# Tuning an antibody against ribonuclease VapC

The target, ribonuclease VapC from Anaerolineae: MTCIVDSGFLYALVNRREDRHQDVAAVVELLKEPMILPISALTEVCYLIGRDLGPAELAAFVQSLADGDLILEGLTRDDLRRAAGVLAQYADVRVDFVDATIVALAERLKVTRILTLDRRHFELFRPRHCVAFEILP

The starting antibody Fv, numbered sequentially along each chain (H: marks heavy-chain residues, L: light-chain residues, and unprefixed residues are the target's): VH: EVQLVESGGGLVQPGGSLRLSCAASGFTSSSSNMHWVRQAPGKGLEWVAYIYIFLSFKYYADSVKGRFTISADTSKNTAYLQMNSLRAEDTAVYYCARESFDIETRSIFIAYWGQGTLVTVSS VL: DIQMTQSPSSLSASVGDRVTITCRASQSIKDRLAWYQQKPGKAPKLLIYSASYLQSGVPSRFSGSRSGTDFTLTISSLQPEDFATYYCQQGYSNSLTFGQGTKVEIK

Structure prediction before any mutation:
């Protein structure tokens, strides 16, 4: 019913020049579910937008977070303990901090659907609450 | 069956304000971008602004930034353009337009246009 | 800003002629280009999207192609109803831009 969106998906949704823009836009056209943006991904997506598009697009994006319906979700200390475990468990795959926090958050919130362009990493995860993540696109 | 209808155009003095409306009907998706595009008499098309309704993400042409505000009311299937501090060069027919999304070709494009509403900014 | 340079600005042609209109982007826009037809007093009408896909209901005499940053609209056999102004439009960047237009007159 609810899904978690990562920084790469959201960045591609905002940046019309991104190669995968149309793929992520297609997912949004089909979904009717609430989307969660983890707070750990917020600064990453803002950095990417500011770097590649500039201050005007960044301001528009930040305003859209204030005005829109994306759910901003914070991290608990238990989420960070779990994310540390994920980073250690998957050290050979070189998953990053944001990916690990998404695993932790998905487990806590019982979310099985992940909106990401990093299918390769998310296919490898075996979360505690489900057999595997459902990945879109 | 799909339709876009603009309203709110008229004659206004420089420095004045107008609010344009674009009523949409017959569309099955609420997440597509809505645009305003204008055409000064005898001139070409100029993009003004869009709103990506899903995110409430709004973007403006430099020529109108700070003076115009785009918005939408999804409960009424209506987009708006609030135009403040109007200038003579804002005189144009204003079209609202809506993107369509072709899943098979994964293409996004402006497919639907209203009839336009004339804004005249003159003393 | 991505500039779209359209040529020619106007042309005259006879019914049955092959007509070619070009549009050059100031940088790569991939295939994210659309072509519109506009008749006097009317709203623009979409002809071609993503450089080469024909919109539903548009006659097959219209076609579009891309070579790098150069885009072409072709009317294979001009008809009397094709008298109009044609615009290209890039949808690649968040700041969308149109070409200056090409007026096609039938003589």
């Amino acid at each position: 019913m609810t899904c978690i969106v990562d920084s790469g998906f959201l960045y591609a949704l905002v940046n019309r020049r991104e190669d995968r823009h149309q793929d992520v836009a297609a997912v949004v056209e089909l979904l009717k579910e609430p989307m969660i943006l983890p707070i750990s991904a917020l600064t990453e997506v803002c950095y990417l937008i500011g770097r590649d598009l500039g201050p005007a697009e960044l301001a528009a994006f930040v305003q859209s977070l204030a005005d829109g319906d994306l759910i901003l979700e914070g991290l608990t200390r238990d989420d960070l303990r779990r994310a540390a475990g994920v980073l250690a468990q998957y050290a050979d795959v070189r998953v990053d901090f944001v990916d690990a926090t998404i695993v932790a958050l998905a487990e806590r919130l019982k979310v099985t659907r992940i909106l990401t362009l990093d299918r390769r990493h998310f296919e490898l995860f075996r979360p505690r609450h489900c057999v595997a993540f459902e990945i879109l696109p | 069956e799909v339709q876009l209808v603009e309203s709110g155009g008229g004659l206004v003095q420089p420095g004045g304000s107008l609010r344009l409306s674009c009523a949409a009907s017959g569309f099955t998706s609420s997440s597509s971008n809505m645009h305003w595009v204008r055409q000064a008499p005898g001139k070409g098309l100029e993009w003004v602004a869009y709103i990506y309704i899903f995110l409430s993400f709004k973007y403006y042409a430099d020529s109108v930034k700070g003076r115009f505000t785009i918005s939408a009311d999804t409960s009424k299937n209506t987009a708006y353009l609030q135009m403040n501090s109007l200038r003579a060069e804002d005189t144009a027919v204003y079209y609202c337009a809506r993107e369509s999304f072709d899943i098979e070709t994964r293409s996004i494009f402006i497919a639907y246009w209203g009839q336009g509403t004339l804004v005249t900014v003159s003393s | 800003d991505i500039q779209m340079t359209q040529s020619p600005s106007s042309l005259s042609a006879s019914v049955g002629d092959r007509v070619t209109i070009t549009c050059r982007a100031s940088q790569s826009i991939k295939d994210r280009l659309a072509w519109y037809q506009q008749k006097p007093g009317k709203a623009p009408k979409l002809l071609i999207y993503s450089a080469s896909y024909l919109q539903s209901g548009v006659p097959s005499r219209f076609s579009g192609s891309r070579s790098g940053t150069d885009f072409t609209l072709t009317i294979s056999s001009l008809q009397p109803e094709d008298f109009a102004t044609y615009y290209c439009q890039q949808g690649y960047s968040n700041s969308l831009t149109f070409g200056q237009g090409t007026k096609v007159e039938i003589k």

All structures and binding effects here are model predictions and should not be read as experimental findings.

## Around R16 and the Q22–L30 stretch

According to the prediction, H:S31R/H:Y52V/H:S107N/L:N94Q made the antibody no better or worse at holding the target. L:Q94 added hydrogen bonds to the backbone of V14 and R16, and H:R31 traded a hydrogen bond with E29 for bonds to the L31–E33 backbone. But H:V52 fell short of L13, and the H:R106 salt bridge to D23 disappeared, so gains and losses may have cancelled. The starting design remained the current lead.

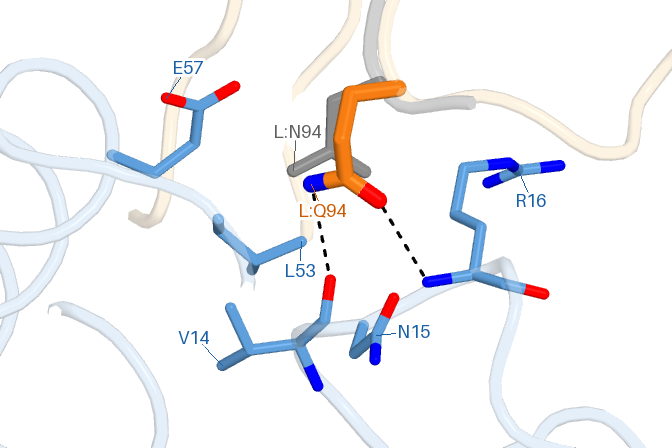
L:N94Q near V14, R16 and L53, with the old side chain in gray, the new one in orange and target residues in blue. Dashes in these pictures mark polar contacts in a single prediction; a bond that most other predictions lack is treated as absent in the text.

Applied to the current lead, H:I103L/H:I108V was predicted to be binding-neutral and was not kept. H:L103 leaned on L30 more fully than isoleucine had, while H:V108 stayed against Q22. Both swaps preserved hydrophobic character, which may explain the tolerance.

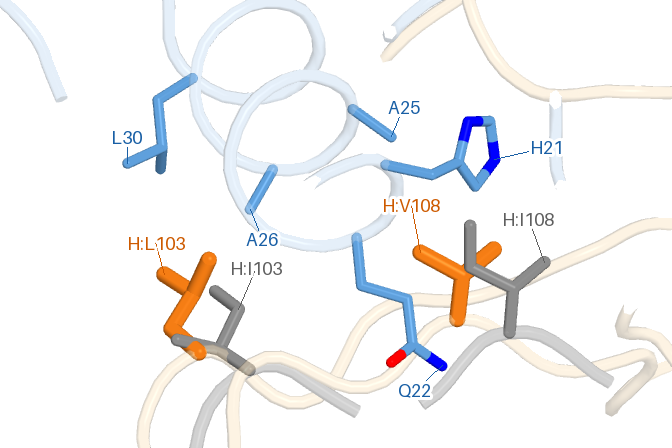
H:I108V and H:I103L beside Q22, A26 and L30.

The H:S32V/H:R106G variant, modelled with the target, seemed a weaker binder and was dropped. H:V32 only grazed E29, as serine had. Glycine at H:106 gave up the salt bridge to D23, the likelier cost.

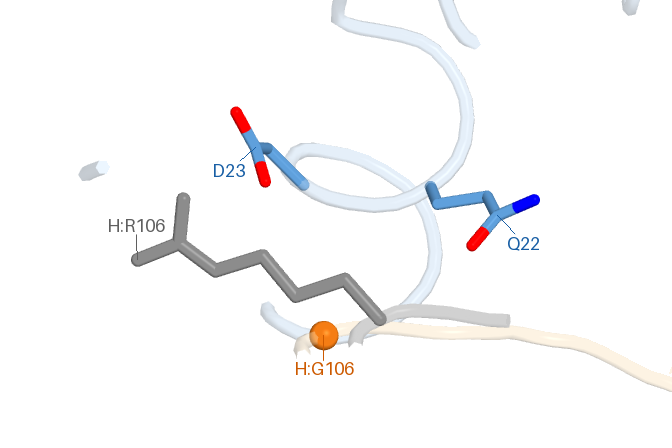
H:R106G beside Q22 and D23.

## The aromatic contacts and their neighbors

According to the prediction, H:Y52G/H:Y59G/H:E99Q/L:G91S left the antibody far worse at holding the target. In the lead, H:Y52 rested on L13, H:Y59 hydrogen-bonded to E57, H:E99 formed a salt bridge with R16, and the L:G91 backbone also bonded to R16. The variant could not be placed reliably, so its contacts are unknown, but losing rings and a charge together was plausibly too much.

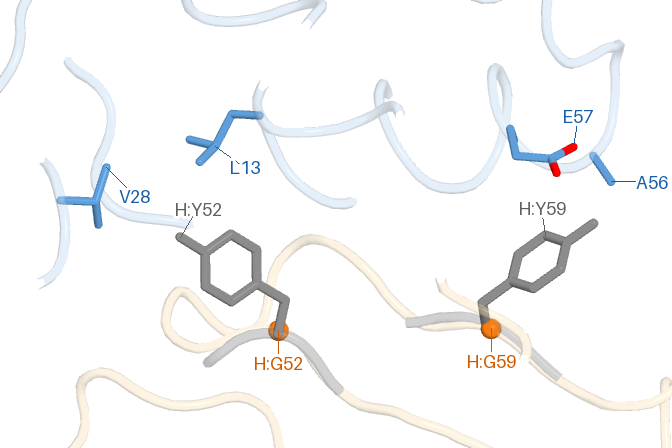
H:Y59G and H:Y52G laid onto the lead's pose, near L13, V28, A56 and E57.

Applied to the same lead, H:Y52S/H:S56G/H:F101E/L:Y92H was predicted to strongly disfavor binding. The original residues touched L13, D67, A26 with E29, and R17, respectively. Again the pose was uncertain. A glutamate at H:101 could repel E29, though no mutation can be singled out.

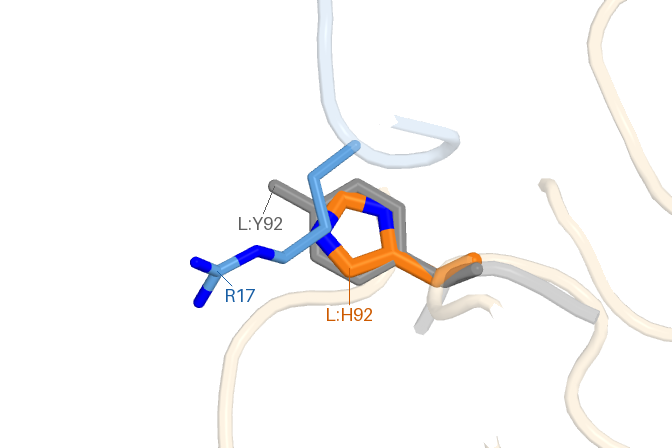
L:Y92H laid onto the lead's pose beside R17.

The H:N33T/H:F101V/L:G91N variant appeared a stronger binder in the model and became the current lead. H:V101 kept the phenylalanine's contact with A26 but withdrew from E29. H:T33 remained marginal to R16, and L:N91 lost glycine's backbone hydrogen bond to it, while L:L96 settled against that arginine. These contacts do not clearly explain the gain.

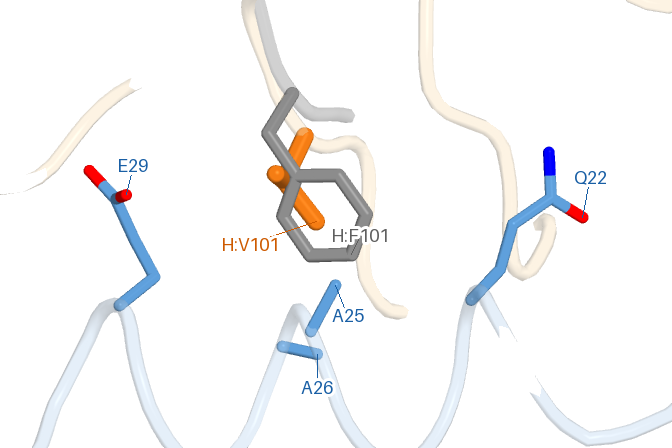
H:F101V beside A25, A26 and E29.

According to the prediction, H:Y50T/H:I108S/L:N94R made the antibody much worse at holding the target, with no dependable pose. H:Y50 and L:N94 had both lain against R16, the latter also bonding to the V14 and R16 backbone, and H:I108 had covered Q22. Removing a ring beside R16 while adding a positive charge there is a plausible liability.

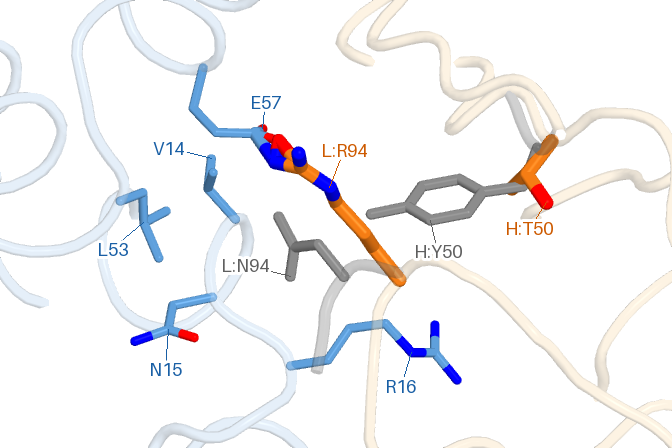
L:N94R and H:Y50T around V14, R16 and E57.

## CDR-H2 and the hydrophobic patch

Applied to the current lead, H:Y52H/H:F54R/H:F57G was predicted to disfavor binding. H:R54 retained the contacts with V28 and M35, adding a salt bridge to D69 and hydrogen bonds to the target's backbone. However, H:G57 abandoned V14, A60 and F61, and H:H52 only skimmed L13. The new polar bonds apparently could not repay the lost hydrophobic burial.

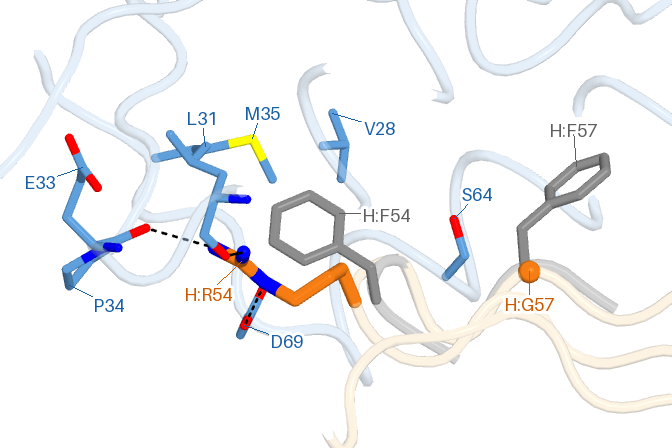
H:F54R and H:F57G with V28, M35, S64 and D69.

The modelled H:L55F/H:I103T/L:Y92F variant also looked like a weaker binder. H:F55 touched L70 as well as L10 and L13, but neighboring H:F54 came off V28. The smaller, more polar H:T103 lost L30, while L:F92 preserved the tyrosine's contacts with R17. Either heavy-chain mutation could have been responsible.

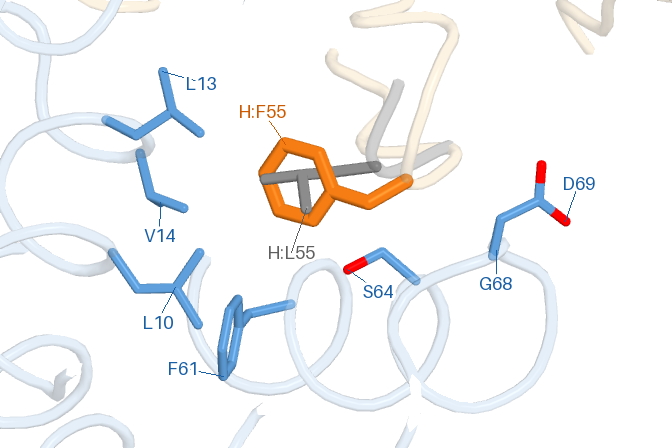
H:L55F among L10, L13, V14 and F61.

## CDR-H3 along Q22, D23 and A26

According to the prediction, H:T33N/H:R106G/L:N91G weakened the antibody's hold. H:N33 and L:G91 were returns to the starting residues, and L:G91 recovered its backbone hydrogen bond to R16. H:G106 again lost D23, although the reversions prevent blaming it alone.

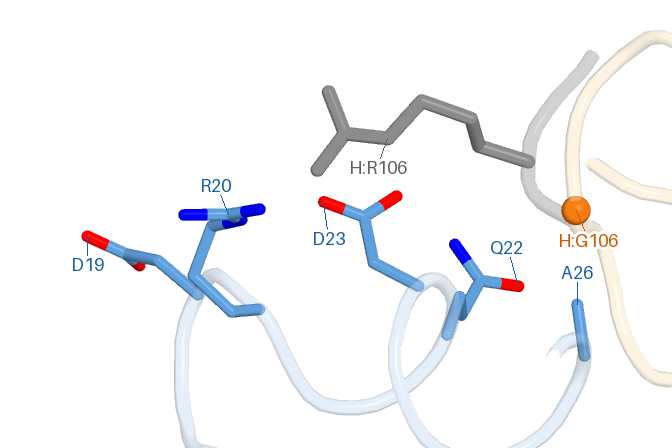
H:R106G near R20, Q22, D23 and A26.

Applied to the current lead, H:S100V/H:R106I was predicted to favor binding, and both mutations were carried forward. H:100 made no lasting target contact before or after. H:R106 had paired with D23 but also sat near the like-charged R20. Isoleucine instead lay across Q22, D23 and A26, while H:V101 gained A25 and the H:I108 backbone bonded to Q22. This suggests that covering the helix mattered more than the salt bridge, and glycine had offered neither.

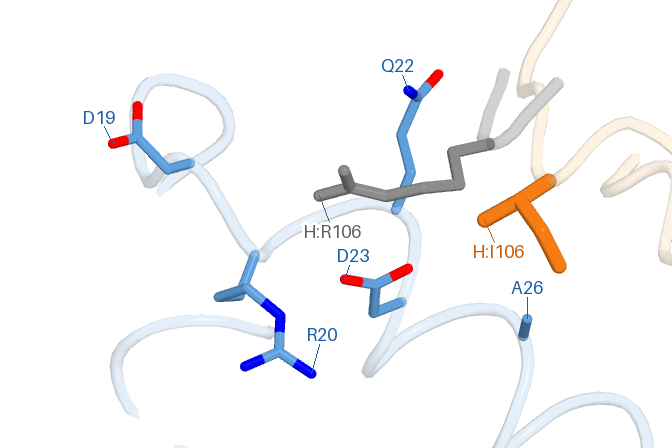
H:R106I near R20, Q22, D23 and A26.

## Across the heavy-chain loops

The H:S31N/H:Y52I/H:I53V/H:I108V variant was seemingly a stronger binder in the model and took over as lead. H:N31 hydrogen-bonded to the backbone of E29 and L31, where serine had bonded to the E29 side chain. H:I52 met V14 instead of L13, and H:F54 picked up L13 as H:L55 released it. H:V53 stayed out of contact, and H:V108 kept isoleucine's hold on Q22. Backbone bonding and a resettled hydrophobic patch may both have helped.

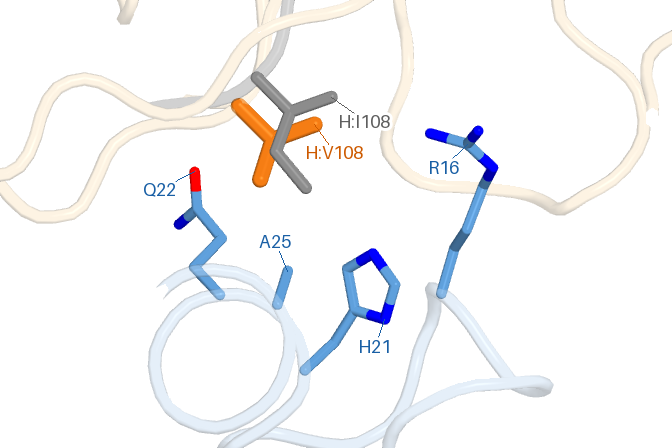
H:I108V beside H21, Q22 and A25.

According to the prediction, H:L55F/H:S56W/L:L96V made the antibody worse at holding the target. H:F55 left L10 for V14, F61, S64 and L65, and H:W56 exchanged S64 and D67 for G68. Meanwhile H:I52 lost V14, and H:F54 lost L13 and its backbone bond to D69, suggesting that the larger rings displaced their neighbors. The shorter L:V96 also no longer reached R16.

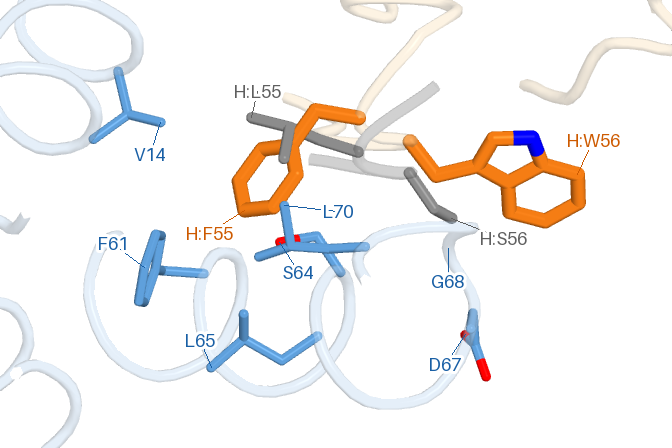
H:L55F and H:S56W near V14, F61, S64, D67 and G68.

Applied to the current lead, H:N31S/H:I106G/H:V108T was expected to disfavor binding heavily. H:S31 lost asparagine's backbone bonds, and H:G106 uncovered D23 and A26. H:T108 still touched and hydrogen-bonded to Q22, which apparently could not compensate.

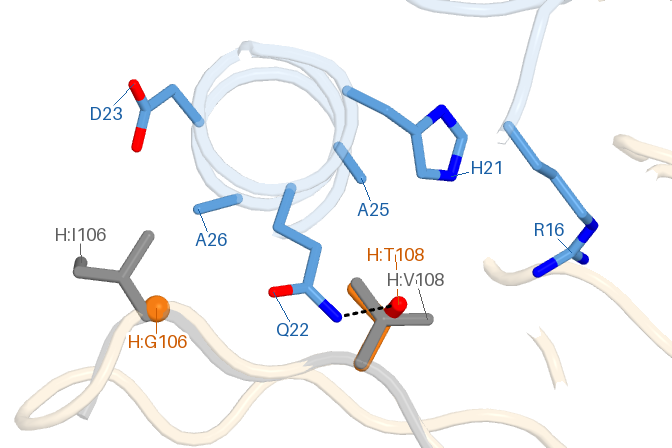
H:V108T and H:I106G along Q22, D23 and A26.

The H:V100T/H:I106S/H:V108P variant, modelled in complex, seemed a weaker binder. H:T100 gained a hydrogen bond to E29, but H:S106 retained only Q22, and H:I103 slipped off A26. H:P108 touched Q22 without valine's backbone hydrogen bond, as expected for a residue lacking an amide hydrogen.

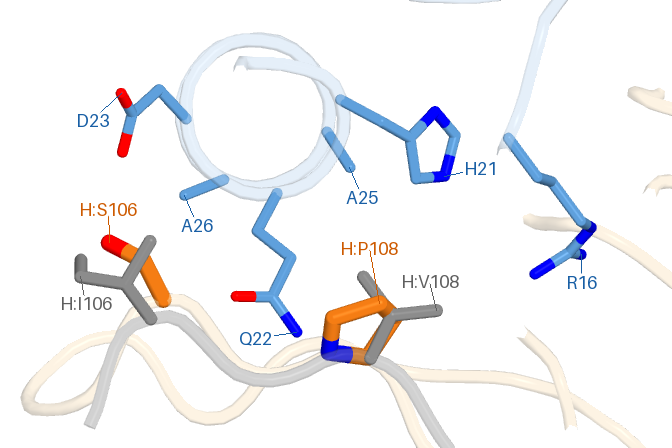
H:I106S and H:V108P along Q22, D23 and A26.

## What VapC wants from a binder

The best design was the lead carrying H:S31N/H:N33T/H:Y52I/H:I53V/H:S100V/H:F101V/H:R106I/H:I108V/L:G91N. It was predicted to bind far better than the starting antibody, with a confidently modelled interface.

Its sequence: VH: EVQLVESGGGLVQPGGSLRLSCAASGFTSSNSTMHWVRQAPGKGLEWVAYIIVFLSFKYYADSVKGRFTISADTSKNTAYLQMNSLRAEDTAVYYCAREVVDIETISVFIAYWGQGTLVTVSS VL: DIQMTQSPSSLSASVGDRVTITCRASQSIKDRLAWYQQKPGKAPKLLIYSASYLQSGVPSRFSGSRSGTDFTLTISSLQPEDFATYYCQQNYSNSLTFGQGTKVEIK

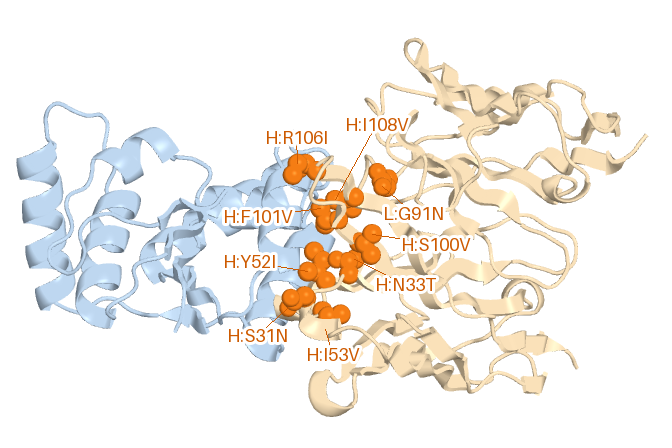
The final complex, with the target in pale blue, the antibody in pale orange and side chains that differ from the start as orange spheres.

Mutations always came in groups, so preferences at individual positions are inferences. The predictions favor hydrophobic side chains over L10, L13, V14, V28, M35 and F61, supplied by H:I52, H:F54, H:L55 and H:F57, with a small residue at H:56. Along Q22–L30, they favor branched aliphatic residues at H:101, H:103, H:106 and H:108, with the H:108 backbone free to bond to Q22.

Around that core, they favor keeping the polar partners. H:E99 paired with R16, which was flanked by H:Y50, L:N94 and L:L96. H:R98 paired with E29 and L:K30 with D19, while H:Y59 bonded to E57, L:Y92 to the R17 backbone, and H:N31 to the backbone of E29 and L31.

The predictions argue against glycine or serine at H:52 and H:106, stripping the rings from H:50, H:57 or H:59, and enlarging H:55 and H:56. They also caution against adding like charges beside R16 or E29, and against trading hydrophobic coverage for extra polar bonds.